# Shaping a minibinder against a Streptomyces acetyltransferase

The target was a GCN5-related N-acetyltransferase from Streptomyces, possibly a single domain of the full protein. Its binding site comprised a glycine-containing loop, an adjoining helix with hydrophobic residues and arginines, and nearby strands and loops.

Target sequence: MIGGMANSPISAPTPRAASVATERLLLRPVRQADVPAITRLWTDPQVRHHLGGPVAEQVVRIRQRRVVGAPGVHAVVRAADGVLLGIVTVEPEAREGETEVSYQFLPEHWGHGYAREAVAAVVEATLAGTPSVVALTQEANHRSRRLLEAVGMTHVSSFVEYDAHQVLYRRSR

Starting binder, 65 residues: MPRMILDAEISATGRRARIEVEPADPDDPTAYTVTVGDKSKTVTASDEDDLRDLAILAAAALVYR

Folding the sequences together gives this model.
Amino acid sequence: MIGGMANSPISAPTPRAASVATERLLLRPVRQADVPAITRLWTDPQVRHHLGGPVAEQVVRIRQRRVVGAPGVHAVVRAADGVLLGIVTVEPEAREGETEVSYQFLPEHWGHGYAREAVAAVVEATLAGTPSVVALTQEANHRSRRLLEAVGMTHVSSFVEYDAHQVLYRRSR
Amino acid sequence: MPRMILDAEISATGRRARIEVEPADPDDPTAYTVTVGDKSKTVTASDEDDLRDLAILAAAALVYR
């Protein structure tokens, strides 16, 4: 979420500029109608369990004002019925010059492989334009670690950040 | 001199941060360094209201995932 205004809306004249489709999903810019569901991603304790807990109210209000159309923020929508499932975020040069991917999905949509499908597509699209992509997750977040491995990312370092043990994953072209 | 000093609640558990904002680059008047404690990052802001929002978002990101 942070830094969307700082980044050029991506000069790539590519499918990433508009939408990315997968077997079951459409990844598109955030729309106003998505904001209530996306707000749940920032406030739901289940979603935030390995992210340091719910986001502060002041931060939520700022994010709500800035998330619609934010560069690098993809609403993940089920193509069959238009339901918003989660988000995938791409932040260029976010971590020591490398592009970082992150994702959050609503709990009622877990267990169907949606997050893996969405993240795989974004990682592939991102690597078309940059040499590598990274993702950070807590060491204890085994579901996330399995997902990152499933999309071809490899654990490359470990450290303490955000008052928790973190593991950094990378995939290179 | 700092352009802005903010004190904001950045976590739902009541964690507060002192946020210092300084120009980052004398050749780029839109670039600012946002610092919380010993951590910092750069943001690009178009005006003071924008800068206030981005400083709080950056501070949250420095301290809180």
């Amino acid at each position: 979420m942070i830094g969307g205004m700082a980044n050029s809306p991506i000069s790539a004249p590519t499918p990433r500029a508009a939408s990315v489709a997968t077997e079951r999903l459409l990844l598109r810019p955030v729309r106003q109608a998505d904001v209530p569901a996306i707000t749940r991603l920032w406030t739901d304790p289940q979603v935030r369990h390995h992210l340091g807990g719910p986001v502060a109210e002041q931060v939520v209000r700022i994010r709500q004002r800035r998330v619609v159309g934010a560069p690098g923020v993809h609403a993940v929508v089920r193509a069959a019925d238009g339901v918003l499932l989660g988000i995938v975020t791409v932040e260029p040069e976010a971590r020591e010059g490398e592009t970082e991917v992150s994702y959050q999905f609503l709990p009622e949509h877990w267990g169907h492989g949606y997050a893996r499908e969405a993240v795989a597509a974004v990682v592939e699209a991102t690597l078309a334009g940059t040499p590598s992509v990274v993702a950070l997750t807590q060491e204890a977040n085994h579901r996330s670690r399995r997902l990152l491995e499933a999309v071809g990312m490899t654990h490359v370092s470990s450290f303490v950040e955000y008052d928790a043990h973190q593991v950094l994953y990378r995939r290179s072209r | 001199m700092p352009r802005m000093i903010l004190d904001a609640e950045i976590s739902a558990t009541g964690r507060r941060a002192r946020i210092e904002v300084e120009p980052a680059d004398p050749d780029d008047p839109t670039a600012y360094t946002v610092t919380v404690g010993d951590k910092s990052k750069t943001v690009t802001a178009s005006d003071e209201d924008d800068l206030r929002d981005l400083a709080i978002l950056a501070a949250a990101a420095l301290v809180y995932r």

All structures and binding effects here were computed, and none was checked by experiment. A script chose the substitutions, and each design was made from, and compared with, the running best.

## The binder's helix

The first design combined D53N, L57A and A61Y, and computed binding fell sharply. Binder Asp53 had formed salt bridges with target Arg65 and Arg66 and, like Leu57, had rested against target Ile62. Binder Ala61 had hydrogen-bonded through its backbone to target Tyr162. The variant could not be placed reliably, so lost charge, lost packing and added bulk all remained possible causes.

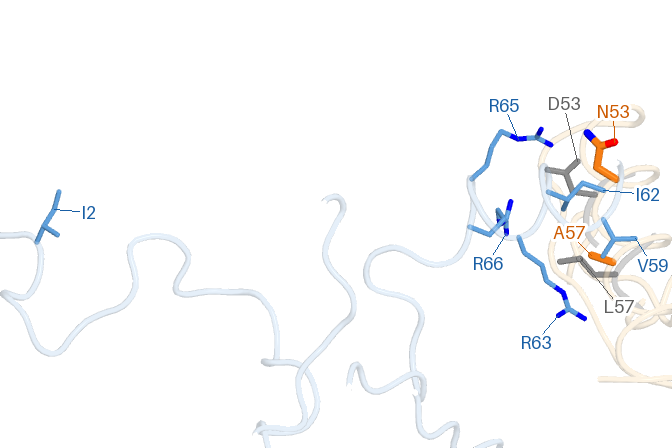
D53N and L57A near target Ile62, Arg65 and Arg66, with old side chains in gray, new ones in orange and target residues in blue. The close-ups each come from a single predicted structure, whose polar contacts are dashed; a bond that most other predictions lack is treated as absent in the text.

With Y64H, predicted affinity increased, making this design the running best. Binder Tyr64, at the end of the helix, had lain against target Gly52 and Val55. Histidine kept those contacts and added a hydrogen bond to the Gly52 backbone. Glycine leaves its backbone accessible, and the smaller ring probably placed a polar group better to reach it.

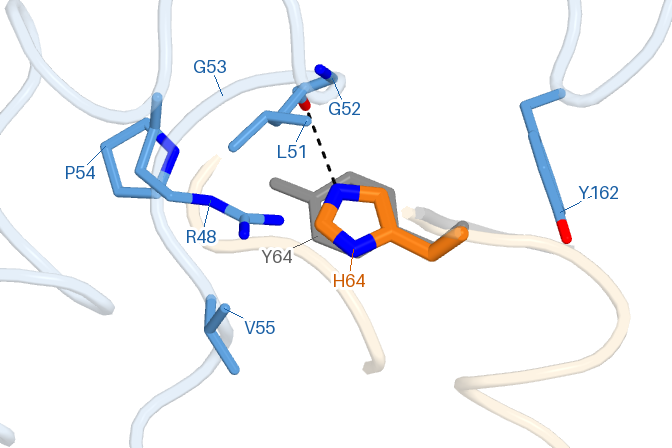
Y64H beside target Gly52, Gly53 and Val55.

## The binder's loop and its surroundings

S11M with R15M was predicted to be deleterious. Binder position 11 only grazed the target loop with either side chain, while Met15 gave up arginine's salt bridge to target Asp163. Binder His64 also lost hold of target Gly52, and binder Ala61 of target Tyr162. A new backbone hydrogen bond from binder Arg65 to target Arg48 apparently did not compensate.

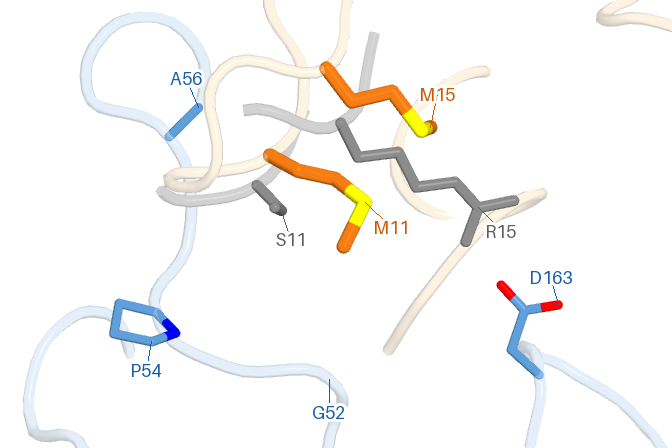
S11M and R15M with target Gly52, Pro54, Ala56 and Asp163.

Computed binding went down with A12Q, L54Y and A61L. Binder Gln12 still touched target Pro54 but traded alanine's backbone hydrogen bond with it for a bond to the Val55 backbone. Binder Tyr54 leaned on target Arg66 as leucine had, and Leu61 met target Ala6 instead of bonding to Tyr162. Binder Ile10 gained contact with target Val59, while binder Arg15 lost its salt bridge. No single substitution could be blamed.

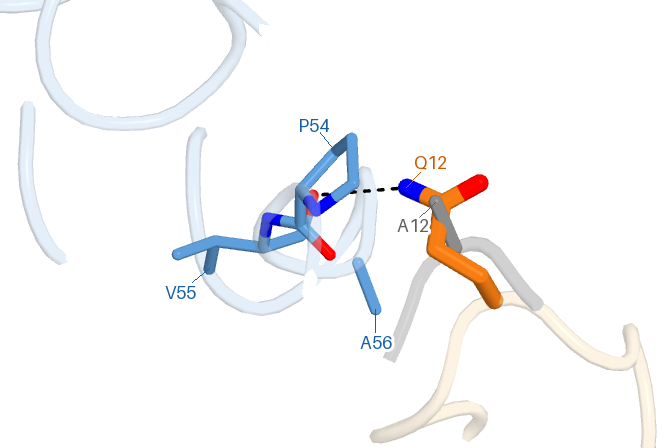
A12Q beside target Pro54, Val55 and Ala56.

S11V alone was predicted to be neutral and was not kept. Serine had skimmed target Pro54 and Ala56, and valine skimmed only Ala56. Binder His64 gained a hydrogen bond to the target Leu51 backbone, while binder Ala12, Arg15 and Ala61 lost their polar contacts, suggesting that these were not indispensable.

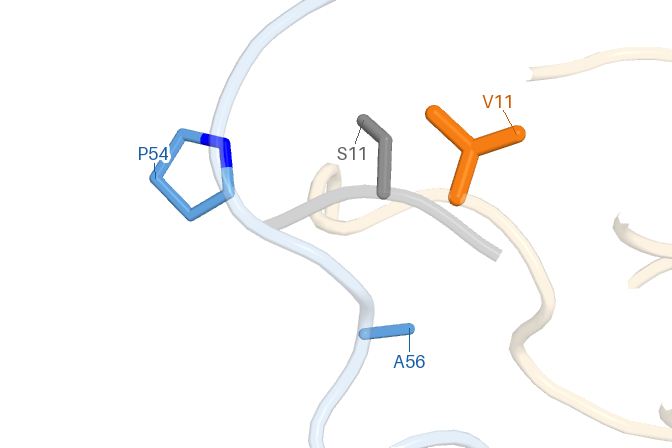
S11V next to target Pro54 and Ala56.

## Along the target's helix and loop

Pairing A8Y with L62F left predicted affinity about the same, and the running best stood. On the binder's first strand, Tyr8 settled against target Gln58, which alanine had hardly reached. Binder position 62 stayed at the fringe of target Tyr162. Binder Arg65 gained backbone hydrogen bonds as Ala61 and His64 lost their bonds, so the changes may have cancelled out.

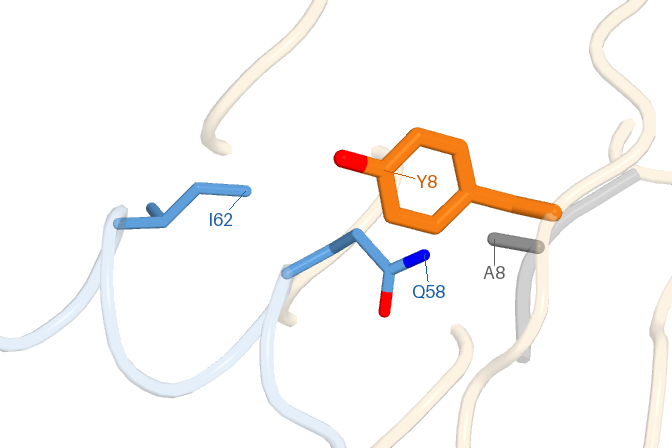
A8Y near target Gln58 and Ile62.

I56L, in the binder's helix, decreased predicted affinity. Leucine kept isoleucine's contact with target Ile62 and added Gln58. Farther away, binder His64 gained a hydrogen bond to target Arg48, but bonds to target Tyr162 and Leu136 disappeared. Moving the side chain's branch point may have shifted how the helix sat.

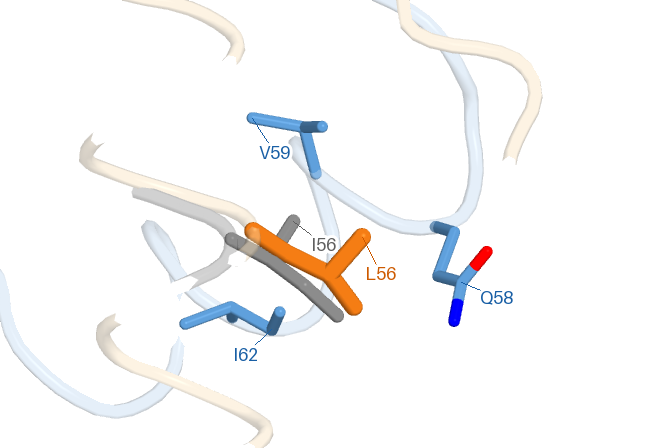
I56L facing target Gln58, Val59 and Ile62.

Computed binding held steady with I10V, which was not carried forward. In the binder's loop, isoleucine had brushed target Val55, Ala56 and Val59, and valine still brushed the latter two. Binder Ala61 lost its hydrogen bond. With such light contact at position 10, the missing carbon probably mattered little.

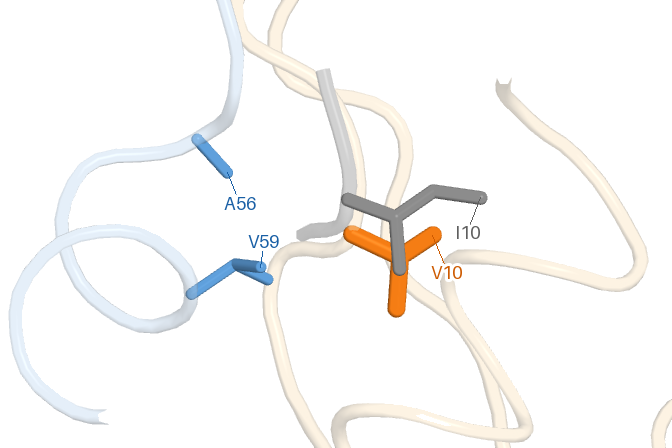
I10V near target Ala56 and Val59.

Together, E9W, S11W and D53I were predicted to be strongly deleterious. Binder Glu9 had rested on target Ala56, Ser11 had sat at the edge of the same loop, and Asp53 had paired with target Arg65 and Arg66. No dependable bound arrangement emerged. Isoleucine cannot form salt bridges, and the tryptophans may also have crowded the loop.

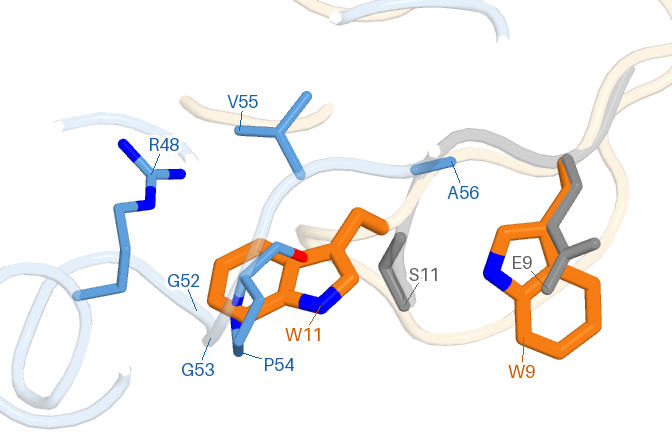
E9W and S11W laid onto the earlier design's pose, near target Pro54, Val55 and Ala56.

T44S plus L54R also brought a large drop in predicted affinity, and the modeled complex was uncertain. Binder Thr44 had made no lasting target contact, whereas Leu54 had lain against target Arg66. Repulsion between the new arginine and that target arginine was a plausible cause, though L54R was not tested alone.

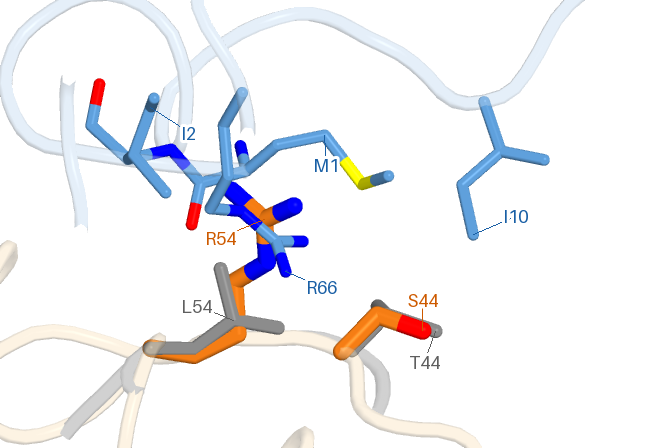
L54R and T44S laid onto the earlier design's pose, with target Met1, Ile2, Ile10 and Arg66.

A60L sent computed binding down. In the binder's helix, alanine had sat against target Val59, but leucine reached to Val55 instead. Although binder Ile10 gained a backbone hydrogen bond with target Ala56, the longer side chain may have fitted poorly beside Val59.

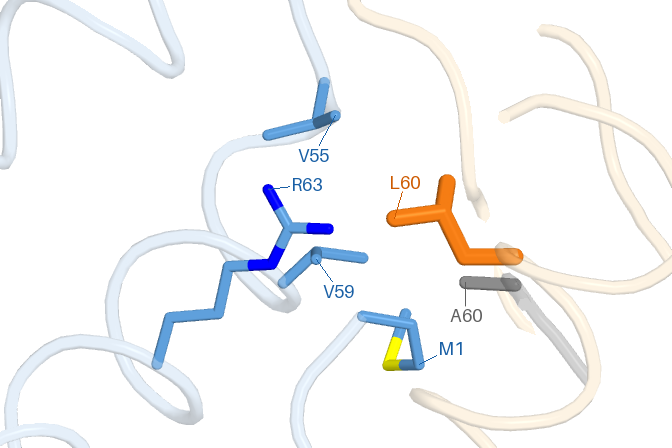
A60L with target Val55, Val59 and Arg63.

S46A with A60V was predicted to be beneficial, and both joined Y64H in the running best. Binder position 46 had no steady target contact before or after, while Val60 preserved the contact with target Val59. New backbone hydrogen bonds linked binder Ile10 to target Ala56 and binder Arg65 to target Arg48. Valine plausibly filled the space better than alanine without leucine's reach, although S46A may have contributed.

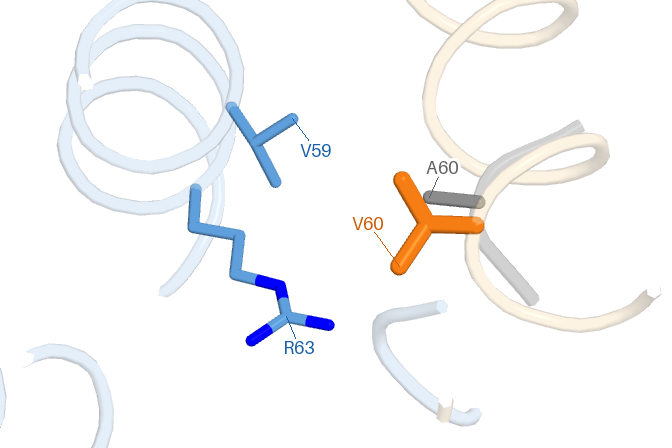
A60V beside target Val59 and Arg63.

## The arginine patch and the target loop

Predicted affinity decreased steeply with K41H, D50N and D53T, and the binder had no trustworthy placement. Binder Lys41 had made no consistent target contact, but Asp50 had paired with target Arg66, and Asp53 with target Arg65 and Arg66. Removing the negative charges facing this positive patch was the likeliest explanation.

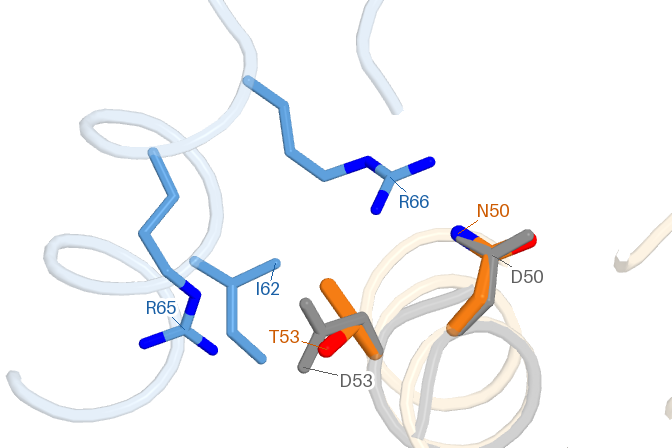
D53T and D50N laid onto the earlier design's pose, facing target Ile62, Arg65 and Arg66.

The design carrying E9N, A12G and A58V lowered computed binding. Binder Asn9 retained the contact with target Ala56, and Val58 came just within reach of target Ala6. Binder Gly12 kept the backbone bond to target Pro54 but lost alanine's packing there. Binder His64 gained a hydrogen bond to that proline's backbone, and binder Arg65 lost its bond to target Arg48. A missing methyl group and a looser loop may have been responsible.

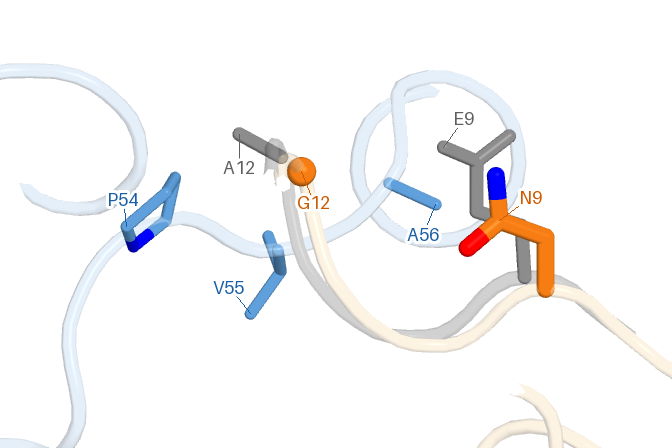
A12G and E9N along target Pro54, Val55 and Ala56.

Combining D50E, L54F and I56L greatly decreased predicted affinity. Binder Glu50 and Phe54 maintained the salt bridge and packing with target Arg66, and Leu56 spread from target Ile62 to Gln58 and Val59 as well. These contacts did not explain the drop, though I56L had already been unfavorable alone.

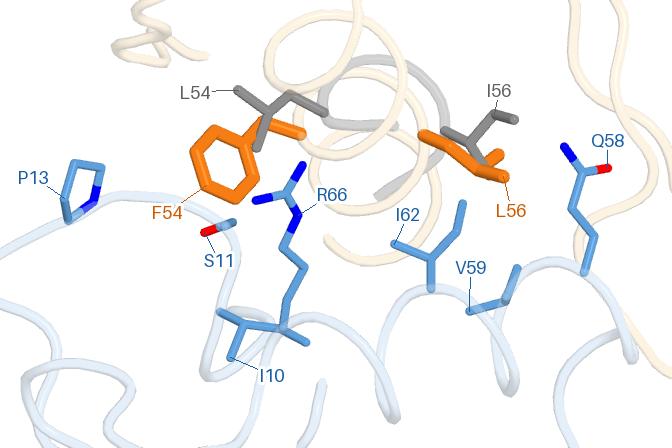
I56L and L54F with target Gln58, Val59, Ile62 and Arg66.

## The binder's peripheral loops

With M1G, T13S and T30R, computed binding went up, and all three were kept. None of these loop positions had a persistent target contact before or after, so the contacts offered no explanation.

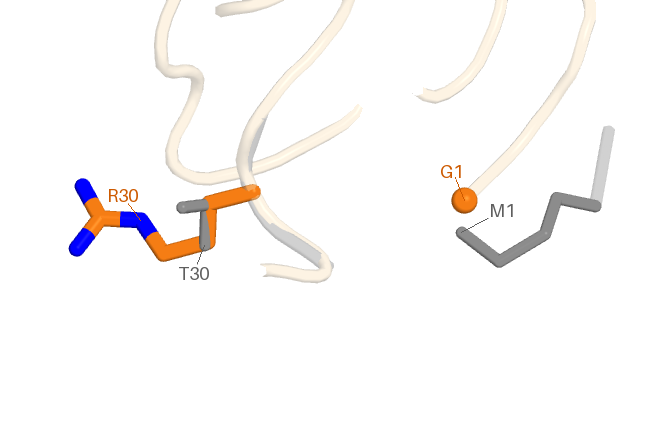
M1G and T30R, with the old binder laid onto the new pose and no target residue close enough to be drawn.

## The whole interface

That design was the overall best. It carried M1G, T13S, T30R, S46A, A60V and Y64H, with a confidently modeled interface and predicted binding far better than at the start.

Final sequence: GPRMILDAEISASGRRARIEVEPADPDDPRAYTVTVGDKSKTVTAADEDDLRDLAILAAVALVHR

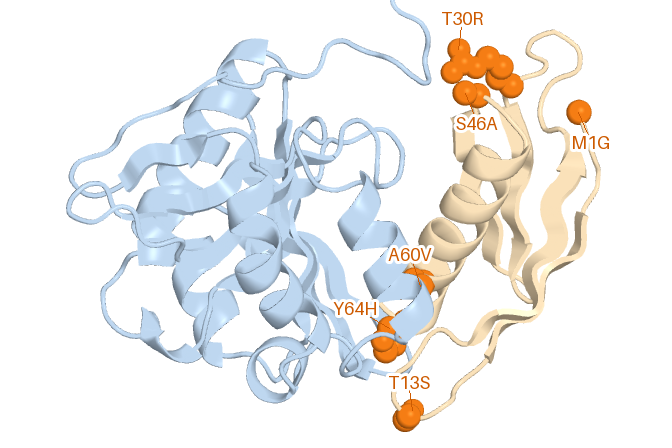
The final complex, with the target in pale blue, the binder in pale orange and side chains that differ from the start as orange spheres.

The predictions favored a binder helix with aspartates at 50 and 53 facing the target's Arg65 and Arg66 patch, although neither was changed alone. Beside them, binder Leu54 lay against target Arg66, binder Ile56 and Leu57 covered target Ile62, and a compact valine at 60 met target Val59.

Along the target loop, the predictions favored histidine at binder position 64, bonding to the Gly52 and Gly53 backbones, with binder Ile10 and a small Ala12 pairing backbone to backbone with target Ala56 and Pro54. In the final model, binder Ala61 bonded to target Tyr162, and binder Lys41 and Arg65 formed salt bridges with target Glu91 and Glu100, respectively.

The clearest thing to avoid, by these predictions, was leucine at binder position 56 or 60. Combined substitutions also argued, less directly, against neutralizing the aspartates, putting a positive charge at 54, or replacing Ala12 with glycine or glutamine.